Nanobody design against a Micromonospora flavin reductase

Target, flavin reductase from Micromonospora: MSVPHTPLRPLWLCRSCAAPWPCAPARLRLLQEYADDRVTLLVHLGGMLHDAAGELHRLHPDDGPTPTQLFTRFLGWAMRSTHPDRVPYPKI

Starting nanobody (VHH), numbered sequentially along the chain: QLQLVESGGGLVQAGGSMRLSCAASRNIEYYVMGWHRQAPGKQRELVAKIVLEMTQYADSVKGRFTISRDNTKNTVYLQMNSLKVEDTAVYYCAADTPGGYTSYWGQGTQVTVSS

A model of the two together, with the target as the first chain:
Amino acid sequence: MSVPHTPLRPLWLCRSCAAPWPCAPARLRLLQEYADDRVTLLVHLGGMLHDAAGELHRLHPDDGPTPTQLFTRFLGWAMRSTHPDRVPYPKI
Amino acid sequence: QLQLVESGGGLVQAGGSMRLSCAASRNIEYYVMGWHRQAPGKQRELVAKIVLEMTQYADSVKGRFTISRDNTKNTVYLQMNSLKVEDTAVYYCAADTPGGYTSYWGQGTQVTVSS
Repeated sequence: MSVPHTPLRPLWLCRSCAAPWPCAPARLRLLQEYADDRVTLLVHLGGMLHDAAGELHRLHPDDGPTPTQLFTRFLGWAMRSTHPDRVPYPKI
Repeated sequence: QLQLVESGGGLVQAGGSMRLSCAASRNIEYYVMGWHRQAPGKQRELVAKIVLEMTQYADSVKGRFTISRDNTKNTVYLQMNSLKVEDTAVYYCAADTPGGYTSYWGQGTQVTVSS
């Protein structure tokens, strides 16, 4: 049985596919779970962005992601997407 | 800033085994480490990657190749068994920050499998 698509901290890679979390399956699940509550989804992802920024900066202070890259990764797709079947994500 | 040096390549007969090593200039524990290869006239392709305890392999090498690492030696290995002529390529070690925002590459080591 497959491992769920949840974040492996502190690297914030997907436990199942090792892609940067949120991976495409995780994004699709989140859009479906919060289908009528986009604001709550964005607040949830914002908290995760905050945690990821701190953890990734600690591990990779000189060569980790910028704030803009993290915003795009955690929030950008959820602010732009209106349909669960079209979920952009970066690959590892 | 992160330097990677591959070693262990060479000539081997089909069906044989070979182990590649990739020495890193500093701690690699929180990098996504991988091996890629490029055969003449072909695009570079991922062979295997390892991050923490997670591994992934190209379908063409599953069951034959094993990626591993030793963080105390800052070294990543590729154990290659049951080698085929089509495994002939230059093998490159790579290190990526999680999410792939920065990537580092070695110079490559030639592996030649003769029939």

All structures and binding outcomes here were predicted by a computer model, and none was measured.

1. Y31S/G99L was predicted to be deleterious relative to the starting nanobody. In CDR1, Y31 had rested against target H60 and hydrogen-bonded to target D63, whereas serine made no stable contact. In CDR3, L99 reached target P65 and Q69, but the pose shifted and binder Y30 and T97 lost contacts. The starting sequence remained the working design.

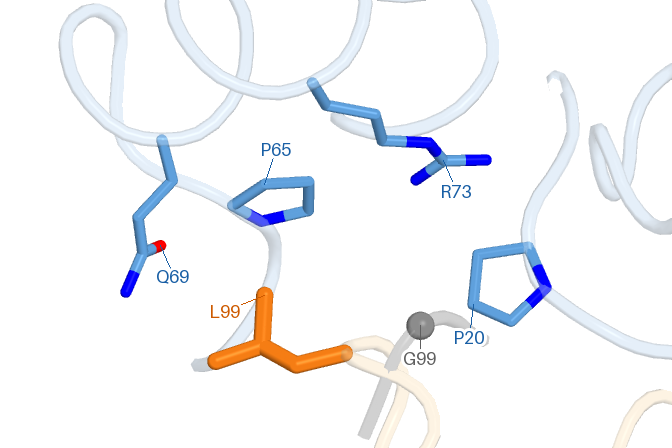
G99L near target P20, P65, Q69 and R73, with the old residue in gray, the new one in orange and the target in blue. The close-ups each come from a single predicted structure, whose polar contacts are dashed; only those that persist from model to model count as bonds in the text.

2. L52T/P98S increased predicted affinity and became the working design. In CDR2, T52 only grazed target L8 and L11, which leucine had lain against. In CDR3, S98 gave up proline's contact with target L56 but added hydrogen bonds to target H60 and the L11 backbone. Serine's hydroxyl and backbone NH, both absent from proline, may explain the gain, although neither substitution was tested alone.

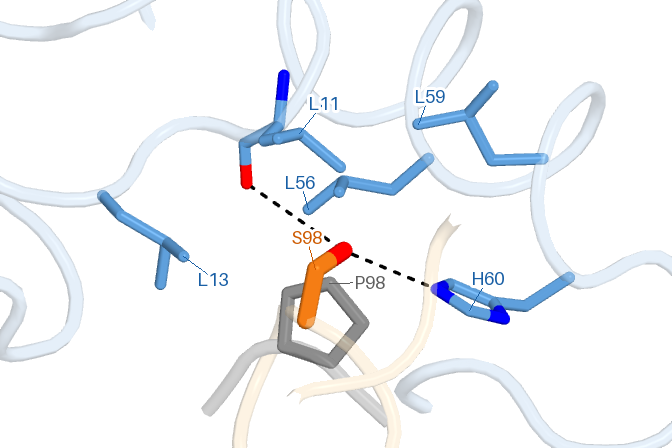
P98S among target L11, L13, L56, L59 and H60.

3. The S98N/Y101F mutant was expected to be a weaker binder than the working design. N98 kept the hydrogen bond to the target L11 backbone and gained one to R73, but lost those to H60. Also in CDR3, F101 touched only target Q69, where tyrosine had reached P65 and R73 as well. Either loss could have mattered.

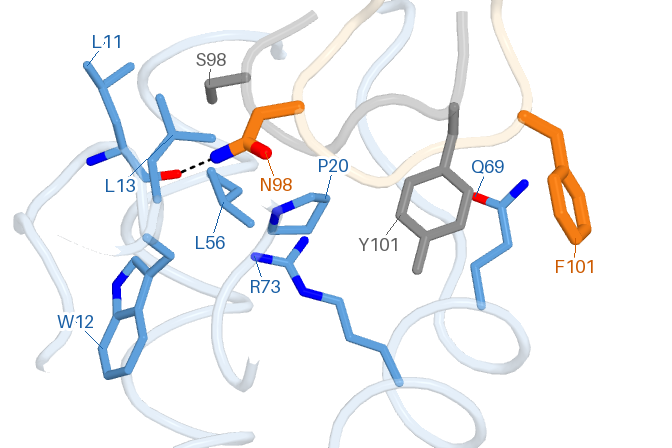
S98N/Y101F with target L11, L13, Q69 and R73.

4. With T102V, predicted affinity increased greatly, and the substitution joined L52T/P98S in the working design. This CDR3 threonine had touched target D63 and hydrogen-bonded to its backbone, while valine made no lasting target contact. Binder T97 now bonded to that backbone, binder V32 met target L13, and the S98 backbone switched its bond from target H60 to R73. The salt bridge from binder R26 to target D63 was lost, as was the packing of S98 against target L11. The benefit may therefore have been indirect, arising from how the loop settled.

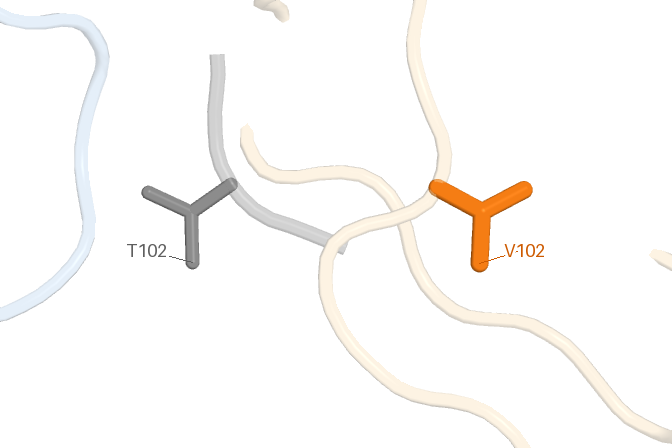
T102V, with the old binder laid onto the new pose and no target residue close enough to draw.

5. T97V made the nanobody less likely to bind, by the model. Valine, similar in size to this CDR3 threonine, still lay against target H60 and D63, but the hydrogen bond to the D63 backbone disappeared. Binder S98 also lost its bond to target R73, and binder Y101 bonded to R73 instead of Q69. The missing hydroxyl was the likely cause.

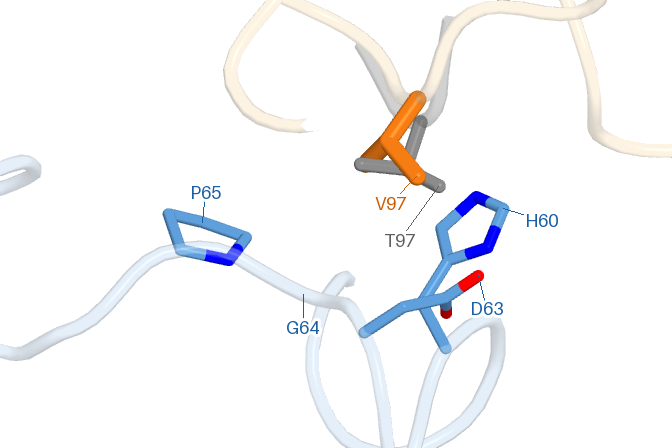
T97V beside target H60, D63, G64 and P65.

6. G100S/Y104W, both in CDR3, was predicted to be severely damaging. S100 gained contact with target P65 and a backbone hydrogen bond to Q69, while binder Y101 lost its own bond to Q69. W104 stayed against target D63 without the hydrogen bond tyrosine had made. The lost bonds, or the loss of glycine's flexibility, may have been responsible.

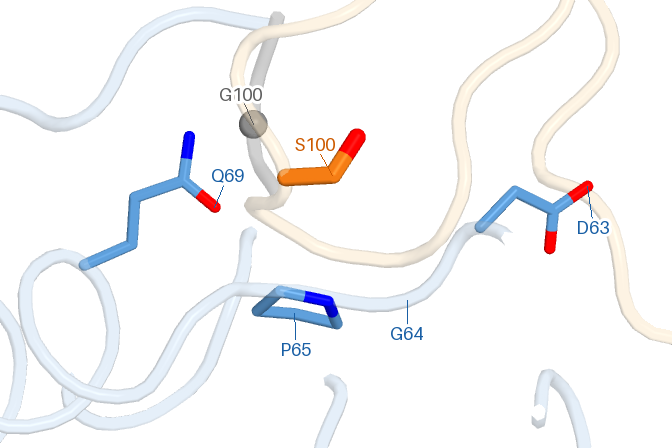
G100S near target D63, G64, P65 and Q69, with the old binder laid onto the new pose.

7. T97S/G99L was predicted to be neutral and was not kept. S97 preserved threonine's contacts, including the bond to the target D63 backbone, consistent with a small hydroxyl side chain suiting this position. L99 settled against target G64 and P65, a gain perhaps offset by reduced packing elsewhere with target L13 and Q69.

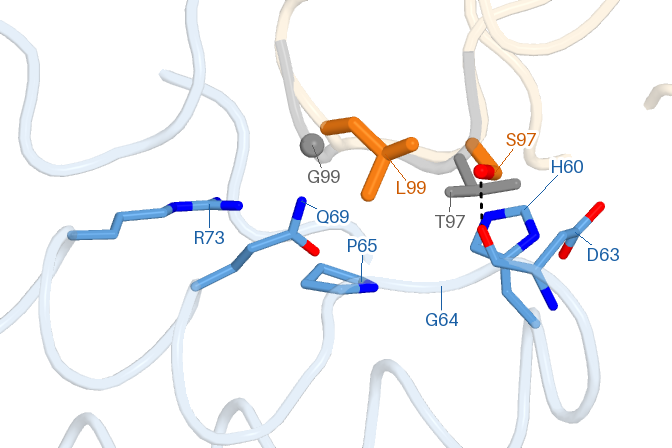
T97S/G99L with target H60, D63, G64 and P65.

8. Predicted affinity fell sharply with Y30F/V51S. In CDR1, F30 retained tyrosine's contacts with target L11, L59 and H60. In CDR2, S51 scarcely reached target L13, which valine had covered, and binder S98 also lost touch with it. Poorer burial of that leucine was a plausible cause, though Y30F may have contributed.

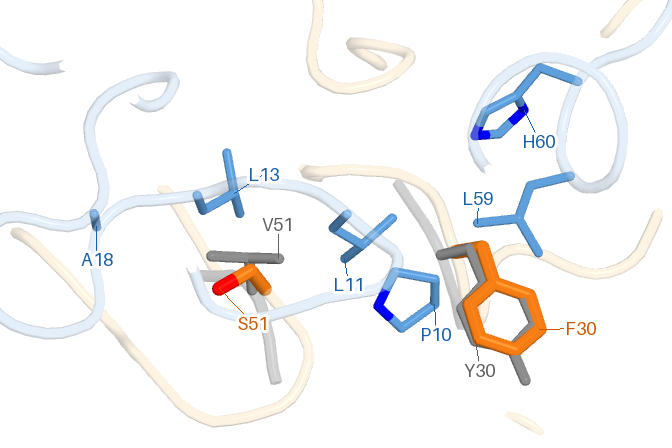
Y30F/V51S with target L11, L13, L59 and H60.

9. T97Q was expected to give a much weaker binder. Like threonine, glutamine sat against target H60 and D63 and bonded to the D63 backbone, so the contacts did not explain the result. A longer, more flexible side chain may have been costly to hold in place.

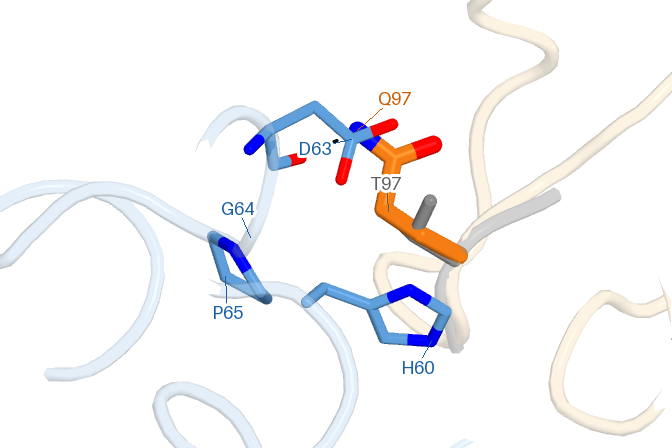
T97Q beside target H60, D63, G64 and P65.

10. Q56F, in CDR2, was predicted to be tolerated, with no gain, and was not adopted. Glutamine's hydrogen bond to the target C17 backbone gave way to ring contacts with C17 and A18, while binder V32 lost contact with target L13. The hydrogen bond appeared replaceable.

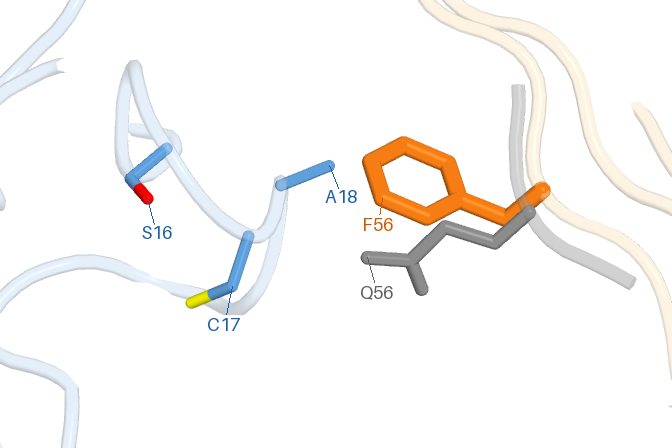
Q56F next to target S16, C17 and A18.

11. The model rated V32I/Q56N far less likely to bind. In CDR1, I32 still touched target L13, but binder S98 no longer did. The shorter N56 lost the bond to the target C17 backbone. Because Q56F had shed that bond harmlessly, extra bulk at position 32 was a reasonable suspect, although the two effects were not separated.

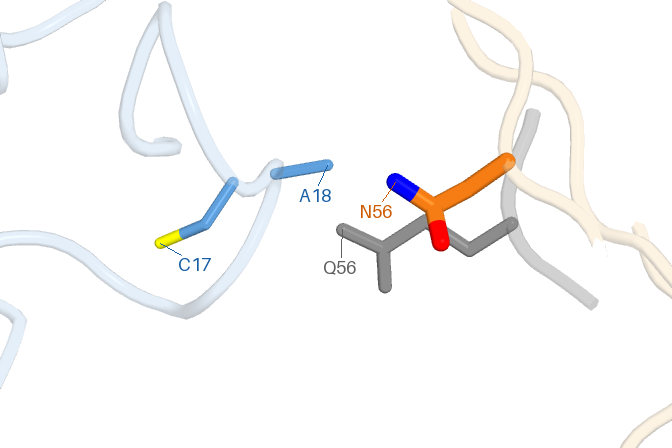
Q56N next to target C17 and A18.

12. T97K/G100I was predicted to be strongly deleterious. T97 had engaged target H60 and D63, and G100 had lightly brushed target P20. The model could not place the mutant reliably, so its contacts could not be interpreted. Two larger side chains may have been too much for this part of CDR3.

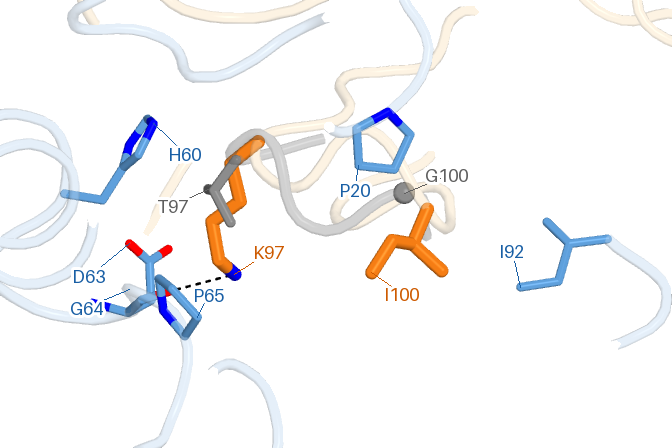
T97K/G100I with target P20, H60, D63 and P65.

13. Q56M left predicted affinity essentially unchanged, and the working design kept glutamine. Methionine leaned against target C17 instead of bonding to its backbone, again suggesting that nonpolar contact could serve here. The salt bridge between binder R26 and target D63 returned without evident benefit.

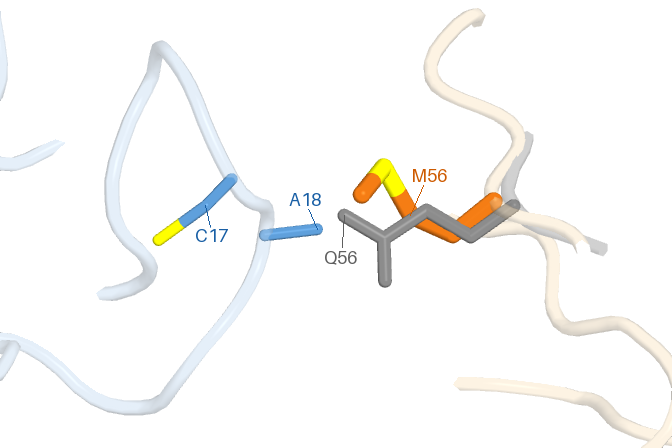
Q56M next to target C17 and A18.

14. Q56V/S103H was predicted to be neutral and was not carried forward. V56 lost the hydrogen bond and only skimmed target C17 and A18. In CDR3, H103 made fuller contact with target D63 than serine had. Either both changes mattered little or their effects cancelled.

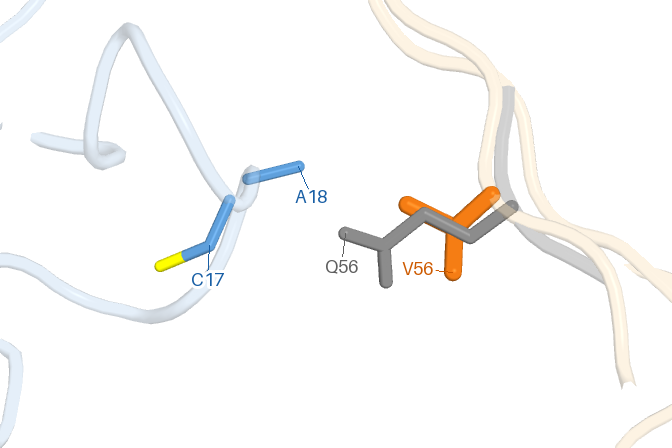
Q56V next to target C17 and A18.

15. Y30R/Y31R caused a large decrease in predicted affinity. R30 lost tyrosine's close fit against target L11 and L59, along with its backbone bond to H60. R31 stayed against target H60 and formed a salt bridge with D63. Neither that charge pair nor new contacts from binder K49 to target A18 seemed to make up for the lost aromatic rings.

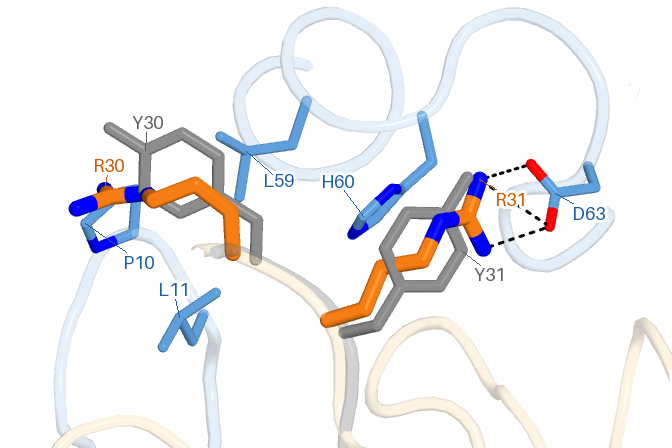
Y30R/Y31R with target P10, L11, L59, H60 and D63.

16. The T52F/S98W mutant was expected to be a far weaker binder. F52 added contact with target L11 to the existing one with L8. W98 abandoned serine's hydrogen bonds and its contact with target L13, lying instead against P65, Q69 and R73, and the pose shifted. Tryptophan was probably too large for the space serine had occupied, though T52F was not tested separately.

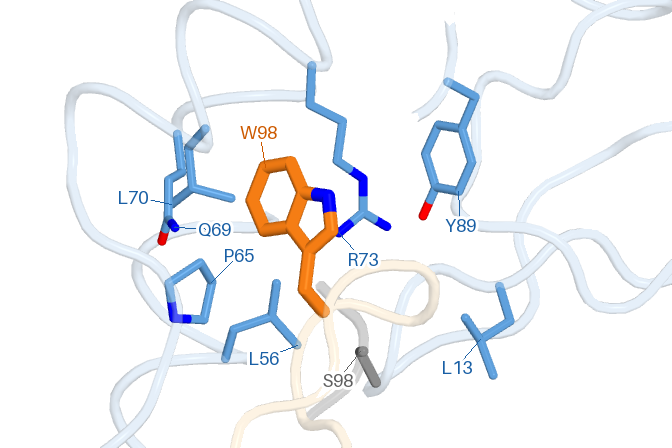
S98W among target L13, L56, P65, Q69 and R73.

17. S98V was predicted to be highly damaging. Valine made nonpolar contacts with target L11, L13 and P20, but the hydrogen bonds to the L11 backbone and R73 were gone. Binder T97 and Y101 also lost their bonds to target D63 and Q69, respectively. This single substitution suggested that serine supported a wider polar network along CDR3.

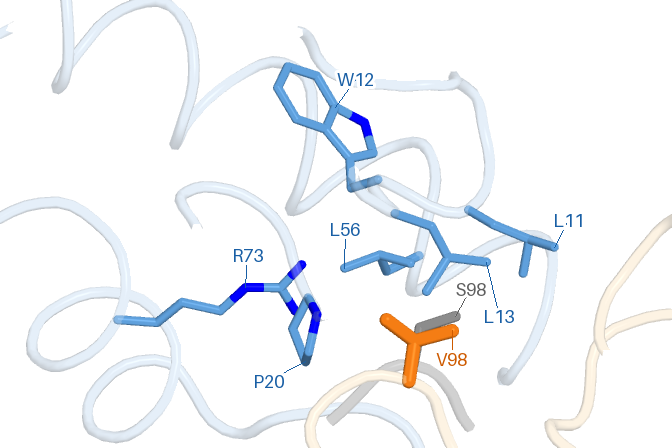
S98V among target L11, L13, P20 and R73.

18. Y30F/V32K was much less likely to bind, according to the model. F30 again kept tyrosine's contacts, while K32 retained contact with target L13 and added a hydrogen bond to the A18 backbone. The contacts gave no clear reason for the drop. A charge beside a hydrophobic leucine, or the missing tyrosine hydroxyl, may have carried a cost.

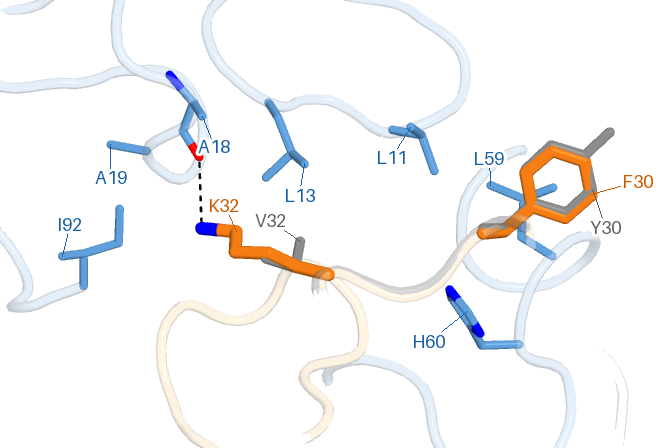
Y30F/V32K with target L11, L13, A18, L59 and H60.

The best design overall was L52T/P98S/T102V. Its interface was modelled with confidence, and it was expected to be a much stronger binder than the starting nanobody.

Final sequence: QLQLVESGGGLVQAGGSMRLSCAASRNIEYYVMGWHRQAPGKQRELVAKIVTEMTQYADSVKGRFTISRDNTKNTVYLQMNSLKVEDTAVYYCAADTSGGYVSYWGQGTQVTVSS

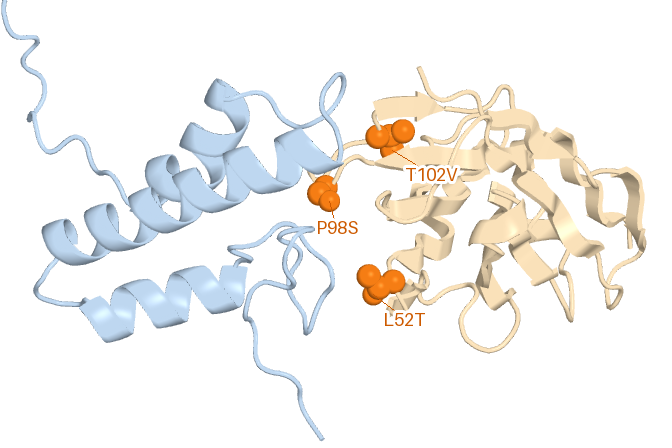
The final complex, with the target in pale blue, the binder in pale orange and the side chains of L52T/P98S/T102V as orange spheres.

Against this target, the predictions favored small hydroxyl side chains at binder positions 97 and 98, bonded to the loop backbone at target D63 and L11. Threonine, and probably serine, suited 97, while serine was the best residue tried at 98. Valine was strongly preferred to threonine at 102, despite making no steady target contact. Around these positions, binder Y30, V32 and V51 covered the target's hydrophobic L11, L13 and L59, and binder Y31, Y101 and Y104 supplied hydrogen bonds to target D63 and Q69. The case for keeping those tyrosines and valines rested on double mutants. Binder position 56 was more permissive, accepting phenylalanine or methionine in place of glutamine.

The predictions disfavored valine or larger side chains at 97 and 98 and, less certainly, replacing G100 or putting polar or charged residues at 32 and 51, beside target L13. Extra salt bridges to target D63 were no guide to improvement, since they appeared only in mutants predicted to bind no better than the working design.